User: How does a nanobody get a grip on a surface that mixes exposed hydrophobic side chains with many charged ones? The target is a bacterial universal stress protein.

Target sequence: MIKTILIPTDGSAYSRYAVEYAVDLCAALKADLVLVSVVDVRFDMYDVYSEFHSPVRIEEVIREQMSKALDKQAAEIQGREIKVRKILKVGDVINEILTVVKEEGIDLIVIGTHGRKGVSRFLLGSTTEKLVRSAPCPVLTVRPPEEK

Starting nanobody: QVQLVESGGGPVEAGGSLRLSCAASGRTDDVDIMAWFRQAPGKEREFLSVLFWDVDKASIADSVKGRFTMSRDPAKITVYLQMNGLKPEDTAVYYCAAMEFNGGSGLGRRSGYDDWGQGTQVTVSS

Predicted complex (target, then binder):
Amino acid sequence: MIKTILIPTDGSAYSRYAVEYAVDLCAALKADLVLVSVVDVRFDMYDVYSEFHSPVRIEEVIREQMSKALDKQAAEIQGREIKVRKILKVGDVINEILTVVKEEGIDLIVIGTHGRKGVSRFLLGSTTEKLVRSAPCPVLTVRPPEEK
Amino acid sequence: QVQLVESGGGPVEAGGSLRLSCAASGRTDDVDIMAWFRQAPGKEREFLSVLFWDVDKASIADSVKGRFTMSRDPAKITVYLQMNGLKPEDTAVYYCAAMEFNGGSGLGRRSGYDDWGQGTQVTVSS
Repeated sequence: MIKTILIPTDGSAYSRYAVEYAVDLCAALKADLVLVSVVDVRFDMYDVYSEFHSPVRIEEVIREQMSKALDKQAAEIQGREIKVRKILKVGDVINEILTVVKEEGIDLIVIGTHGRKGVSRFLLGSTTEKLVRSAPCPVLTVRPPEEK
Repeated sequence: QVQLVESGGGPVEAGGSLRLSCAASGRTDDVDIMAWFRQAPGKEREFLSVLFWDVDKASIADSVKGRFTMSRDPAKITVYLQMNGLKPEDTAVYYCAAMEFNGGSGLGRRSGYDDWGQGTQVTVSS
């Protein structure tokens, strides 16, 4: 039934735990994994454009950095005998993820519950909340491990 | 938890040069972006430069472009700020900062950075 699992990742520690869970799940179900990263080009309103060269050049550097982060995560998975595909998108995070879900026939989304640093483990990040509300397939949320 | 330690600050005459260093330690495997900021007395912290670690590329703020450059030493998990043609208005505490890459949000803002050094004082005399 579940043949293809999508995991959005931005390369952060929260993405890592969710990626690891998705890998374990793919192994157990003999499902394929699609790693997707979205470069959000809406950083224009804060200060970056006034402090950097052309926005196009900084966007290119950001894309390159994200691509290398994806490559690193995929390489960490290679020994698991799971078919892994990497997809890099540029645009609105939610819309681009949902486009991949439709185009790739995704059966399940796995995503972490936390945003960046300092967010309570009991609160959903805004990206996660929006995906849960709008995804056309089941969404499985993963919490980071408790500190020991 | 990444610990950042700046060094290389101090007094310097106008027109002179300094090279600041920032060494990272601790959980450095999550450090994707390092940046330099400065804060003059009574002013807000000002963005100066950012380095994207994995691609070894840096961008410099227009206010110091042509005078400051940023670089790294990957063997030491260290970034540098080379400052040339120093002026009295460059007098400030210089801070190193680090963050995980998150698709580009907050790169030029203090609030985008998770970890900060204690700062190193640069004083440029006329």

Reply: It has to cover the nonpolar groups of the site's helices and loops without stranding polar groups away from water. All structures and binding outcomes here are computed, not measured. Residues are numbered sequentially along each chain, not by an antibody scheme. Each variant is compared with the template, the best design so far.

User: What does Asp29Glu do? The binder's Asp29, in CDR1, has no steady contact with the target.

Reply: Predicted binding is about the same. Glu29 finds no lasting partner either, although the binder's Glu100 now rests against target Ala13. Lengthening an unengaged acid seems to matter little.

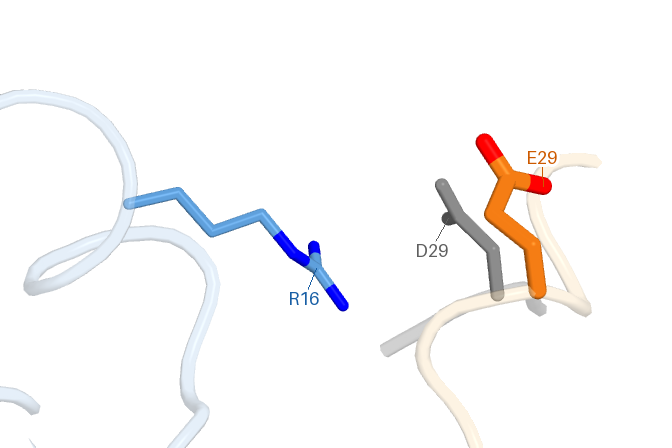
Asp29Glu near target Arg16, with the old side chain gray, the new one orange and target residues blue. Here and below, any dashes link polar atoms that lie close in one sampled model; the text follows the consensus of the predictions, so the two can differ.

User: And Phe101Asp? This CDR3 ring packs against target Ile62, Gln65 and Met66.

Reply: The variant is predicted to bind more weakly, and it has no reliable pose. A small, charged side chain is probably a poor replacement for a ring lying on nonpolar isoleucine and methionine.

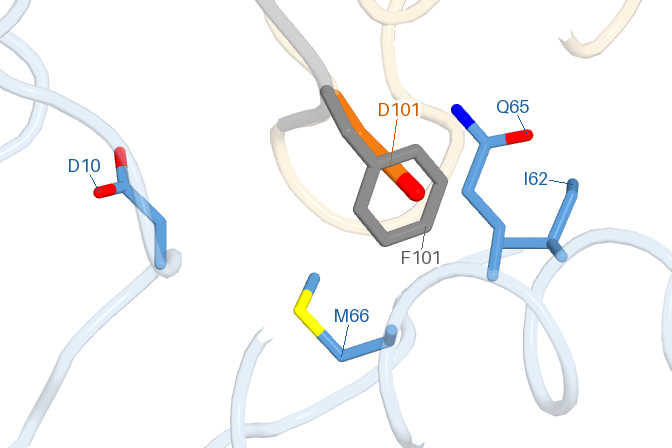
Phe101Asp with target Asp10, Ile62, Gln65 and Met66.

User: What about Asp32Asn, in CDR1, where the aspartate only grazes target Gln65?

Reply: This substitution is computed to be favorable, and the variant becomes the template. Asn32 still only brushes Gln65, so the contacts do not explain the gain. Possibly a neutral amide is easier than a charge to shield from water at the interface's edge.

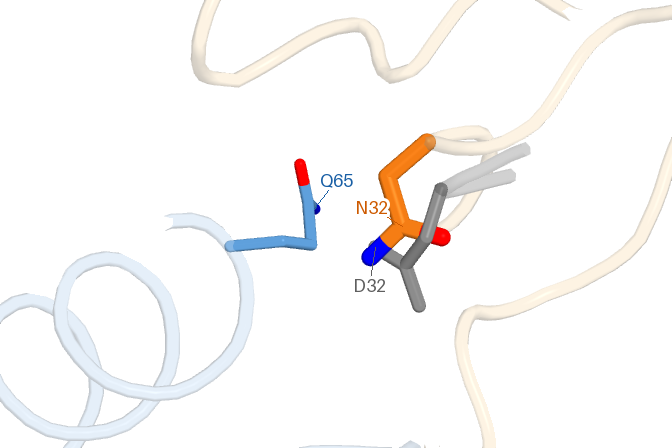
Asp32Asn beside target Gln65.

User: How does Asp29Glu fare on this template, where Asp29 still lacks a partner?

Reply: It leaves predicted binding essentially unchanged, so it is not kept. Glu29 just reaches target Lys72, and the binder's Asp54 picks up contact with target Lys68, apparently to little effect.

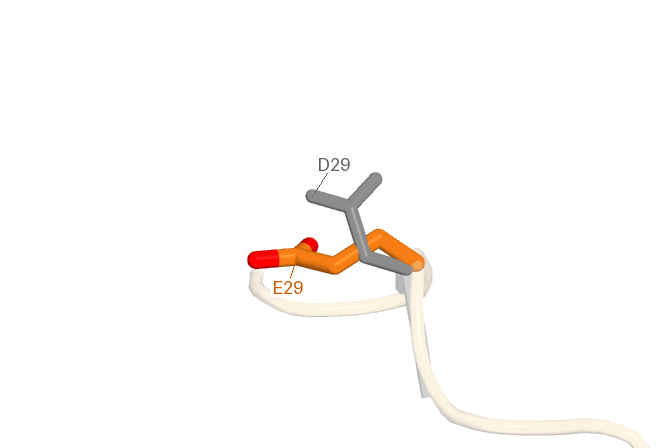
Asp29Glu, with no target residue close enough to draw.

User: Take Asp54Ile in CDR2. The aspartate lies against target Gln65 and hydrogen bonds to it through both backbone and side chain.

Reply: Binding is predicted to stay level, and the template stands. Ile54 keeps the backbone bond and packs against target Gln65, Lys68 and Ala69. Elsewhere, the binder's Asn32 gains a backbone hydrogen bond to Gln65 and its Val55 touches that residue, while its Phe52 leaves target Ile58. The gains may simply offset the losses, which include the side-chain bond.

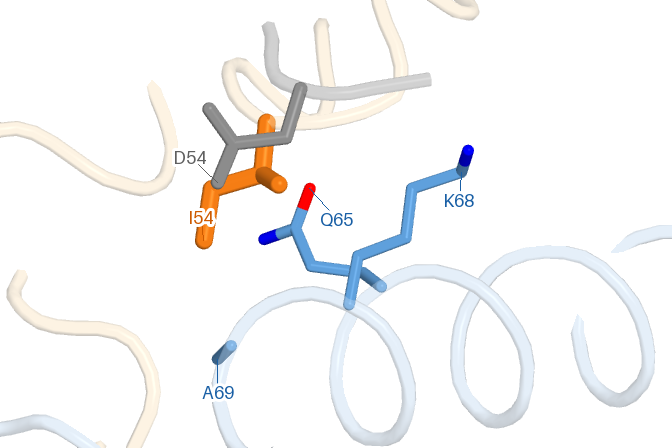
Asp54Ile with target Gln65, Lys68 and Ala69.

User: Suppose Phe52Asn, Phe101Lys and Gly103Asp come together. The binder's Phe52, in CDR2, covers target Ile58, Val61, Ile62 and Gln65. In CDR3, Phe101 sits on target Ile62, Gln65 and Met66, and Gly103 skims Ile62 and Met66.

Reply: Predicted binding is far weaker, with no dependable placement of the nanobody. Putting polar and charged groups over a largely hydrophobic helix face is the likely cause, though the blame cannot be divided among the substitutions.

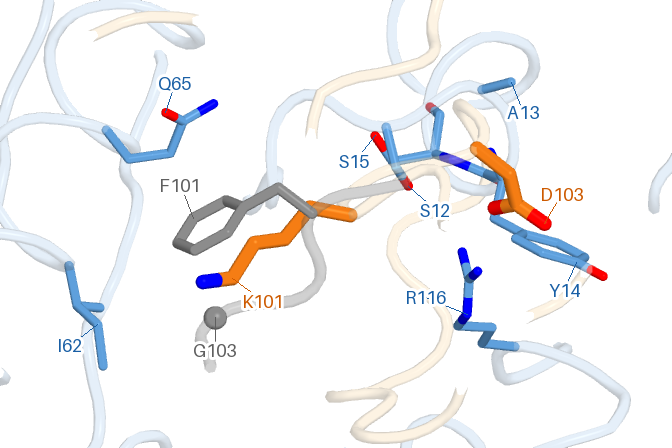
Gly103Asp and Phe101Lys overlaid on the template's pose, with target residues including Tyr14, Ile62, Gln65 and Arg116.

User: What happens with Ser59Gln? This CDR2 serine touches the target's Phe52.

Reply: There is no appreciable change in predicted binding, and the serine stays. Gln59 keeps that contact, reaches target Ile58 and hydrogen bonds to target Arg57. The binder's Asp114 gains a salt bridge with target Lys117, while its Val50 loses the target's Phe52. The new polar bonds may only repay the cost of displacing water.

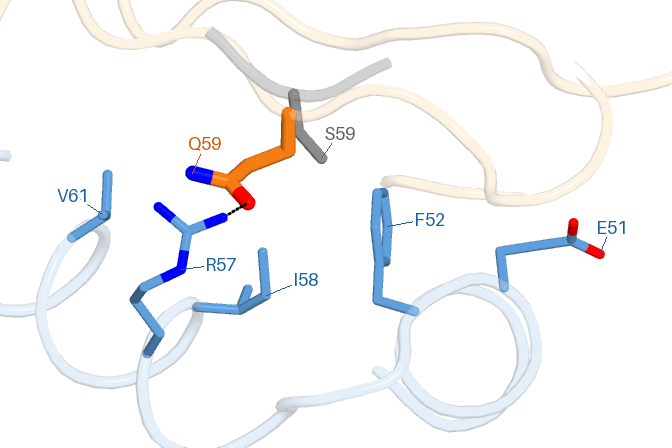
Ser59Gln with target Glu51, Phe52, Arg57, Ile58 and Val61.

User: And Ser59Gly with Ser111Gly and Asp114Asn? Ser59 touches target Phe52. In CDR3, Ser111 has no steady partner and Asp114 forms a salt bridge with target Arg116.

Reply: The combination is computed to be neutral and is not carried forward. Gly59 hardly reaches target Phe52, and Gly111 remains unengaged. Asn114 hydrogen bonds to Arg116, as does the backbone of the binder's Glu100. The salt bridge therefore looks replaceable, at least in this combination.

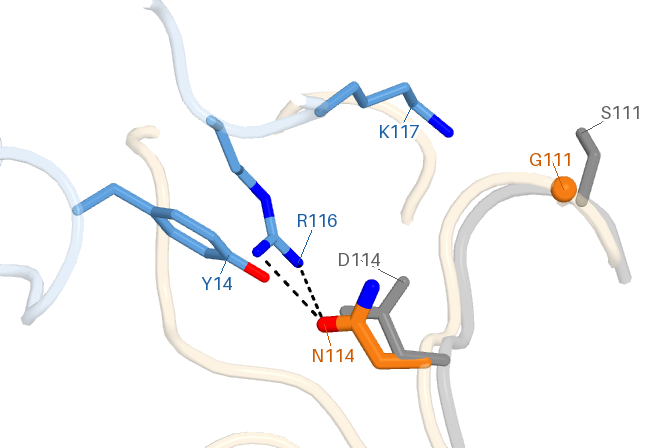
Asp114Asn and Ser111Gly with target Tyr14, Arg116 and Lys117.

User: What if Ser59His puts a ring where the serine meets target Phe52?

Reply: The variant is predicted to bind about as tightly as the template, which remains in place. His59 packs against target Phe52, Arg57 and Ile58. The position appears to have room for various side chains, and extra contact does not automatically help.

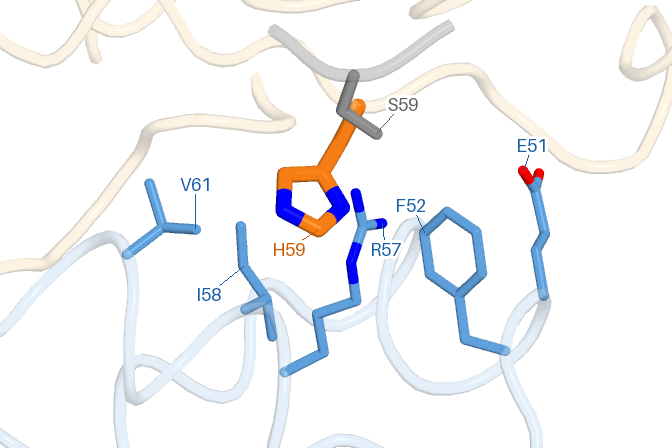
Ser59His with target Glu51, Phe52, Arg57, Ile58 and Val61.

User: Consider Arg109Tyr, Ser111Met and Asp114Arg, all in CDR3. Arg109 lightly touches target Tyr46, Ser111 has no regular contact, and Asp114 pairs with target Arg116.

Reply: Together they are computed to be unfavorable, and the pose becomes uncertain. An arginine at 114 could be repelled by target Arg116 and Lys117, but either of the other substitutions might also be responsible.

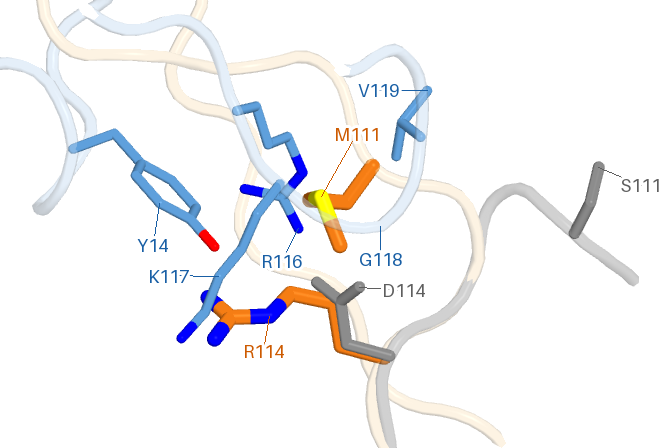
Asp114Arg and Ser111Met overlaid on the template's pose, with target residues including Tyr14, Arg116 and Lys117.

User: How about Phe52Val, Phe101Tyr and Ser111Asp? The binder's Phe52 lies on target Ile58, Val61, Ile62 and Gln65, its Phe101 lies on Ile62, Gln65 and Met66, and Ser111 is unengaged.

Reply: This variant is predicted to bind much more weakly, and no trustworthy pose emerges. Valine may be too small to cover what the ring covers, and tyrosine brings a hydroxyl toward a nonpolar patch. This variant cannot separate those effects from that of the added charge.

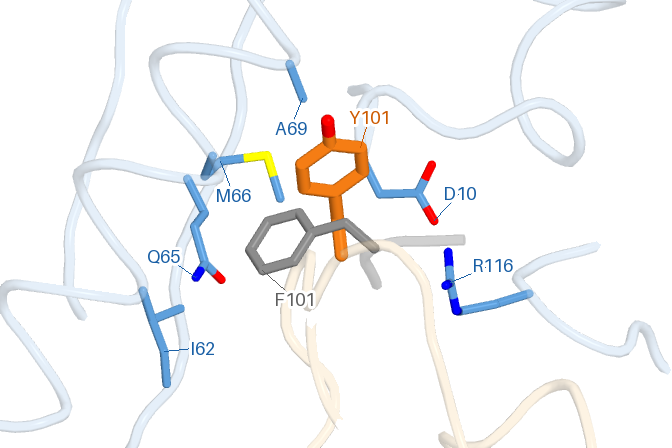
Phe101Tyr with target Asp10, Ile62, Gln65, Met66, Ala69 and Arg116.

User: Then what does Phe101Tyr do alone, at that same contact with target Ile62, Gln65 and Met66?

Reply: Predicted binding is weaker, again without a settled pose. Since aspartate also does poorly, the spot probably disfavors polar groups, and the hydroxyl may also lack room. The drop is smaller than for the preceding combination, suggesting that Phe52Val, Ser111Asp or both add a cost.

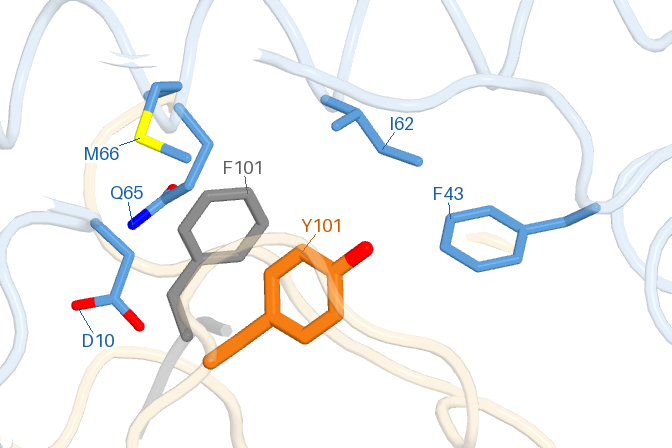
Phe101Tyr overlaid on the template's pose, with target Asp10, Phe43, Ile62, Gln65 and Met66.

User: What about Met99Val? This CDR3 methionine makes only glancing contact with target Arg116.

Reply: The substitution is computed to be strongly unfavorable, leaving no reliable pose. So faint a contact does not account for that. Methionine may support the shape of CDR3 in a way that the shorter, branched valine cannot.

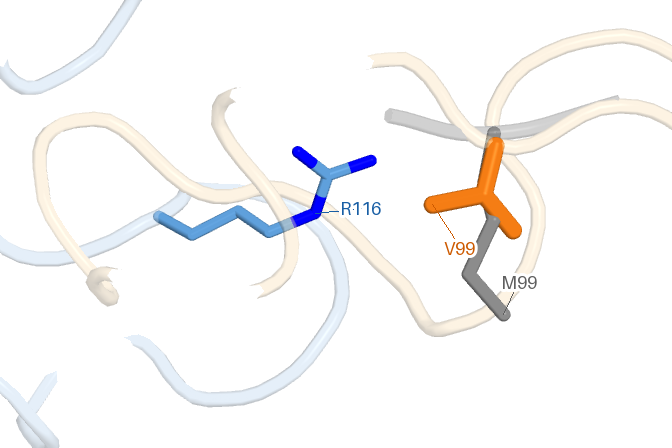
Met99Val overlaid on the template's pose, near target Arg116.

User: And Gly108Val, where the CDR3 glycine just brushes target Val48?

Reply: The variant is predicted to bind more tightly and takes over as the template. Val108 packs against target Asp47 and Glu51, probably filling space that glycine leaves empty along that helix. The binder's Asp114 also gains a salt bridge with target Lys117, while its Val50 loses contact with the target's Phe52.

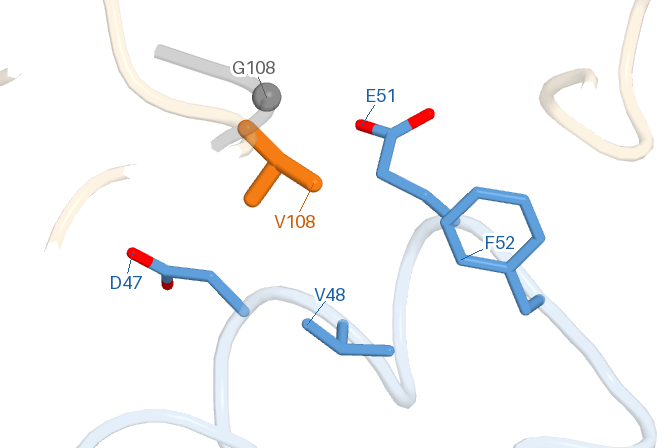
Gly108Val with target Asp47, Val48, Glu51 and Phe52.

User: What follows from combining Asp29Glu, Asp54Ile and Ser59Leu? In this template Asp29 has no steady partner. Asp54 packs and hydrogen bonds with target Gln65 and forms a salt bridge with target Lys72, and Ser59 touches target Phe52 and Ile58.

Reply: Predicted binding is much stronger, and all three substitutions are kept. Glu29 meets target Ala13. Ile54 gives up the side-chain polar bonds but keeps its backbone bond to Gln65, and it packs against target Gln65, Lys68 and Ala69. Leu59 offers a nonpolar surface to the serine's former partners. The binder's Asn32 and Val55 gain backbone hydrogen bonds to Gln65, while its Phe52 leaves target Ile58 and its Phe101 leaves target Ile62 and Gln65.

Better hydrophobic matching with a slight resettling is plausible, but no single substitution can take the credit. Asp29Glu and Asp54Ile are each neutral on earlier templates, and Ser59Leu is never seen alone.

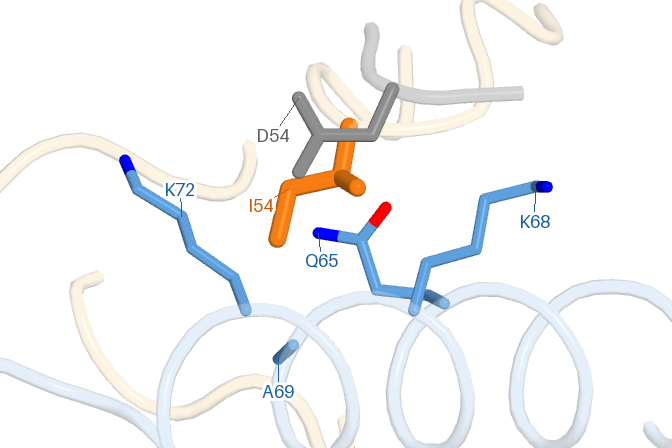
Asp54Ile with target Gln65, Lys68, Ala69 and Lys72.

User: Which design comes out best overall?

Reply: That last variant, carrying Asp29Glu, Asp32Asn, Asp54Ile, Ser59Leu and Gly108Val. It is predicted to bind far more tightly than the starting nanobody, with a confidently modelled interface.

Final sequence: QVQLVESGGGPVEAGGSLRLSCAASGRTEDVNIMAWFRQAPGKEREFLSVLFWIVDKALIADSVKGRFTMSRDPAKITVYLQMNGLKPEDTAVYYCAAMEFNGGSGLVRRSGYDDWGQGTQVTVSS

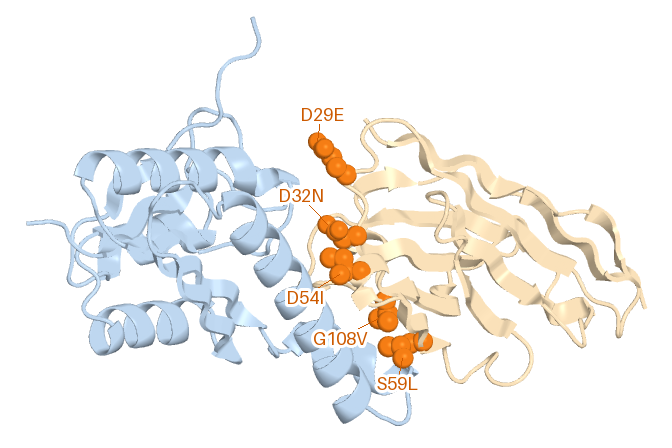
The whole final complex, with the target pale blue, the binder pale orange and side chains that differ from the start as orange spheres.

User: So what does this target want from a binder?

Reply: The predictions favor nonpolar cover for its helices, with hydrogen bonds converging on target Gln65. In the best design, the binder's Phe52 covers target Val61, Ile62 and Gln65, flanked by Ile54 and Val55. The binder's Phe47, Leu59 and Val108 surround the target's Phe52. Modelled salt bridges join binder Lys57, Arg109 and Asp114 to target Glu64, Asp47 and Arg116, respectively.

The clearest individual preferences in the binder are asparagine over aspartate at 32, valine over glycine at 108, methionine at 99 and phenylalanine at 101. That last ring ends up against target Asp10, with binder Asn102 on target Gln65 and Met66, so its exact role is uncertain. Glu29, Ile54 and Leu59 are favored as a set.

The predictions argue against polar replacements at 101 and valine at 99. Less certainly, since the evidence comes from combinations, they also discourage losing the binder's ring at 52 or placing a positive charge at 114, opposite target Arg116.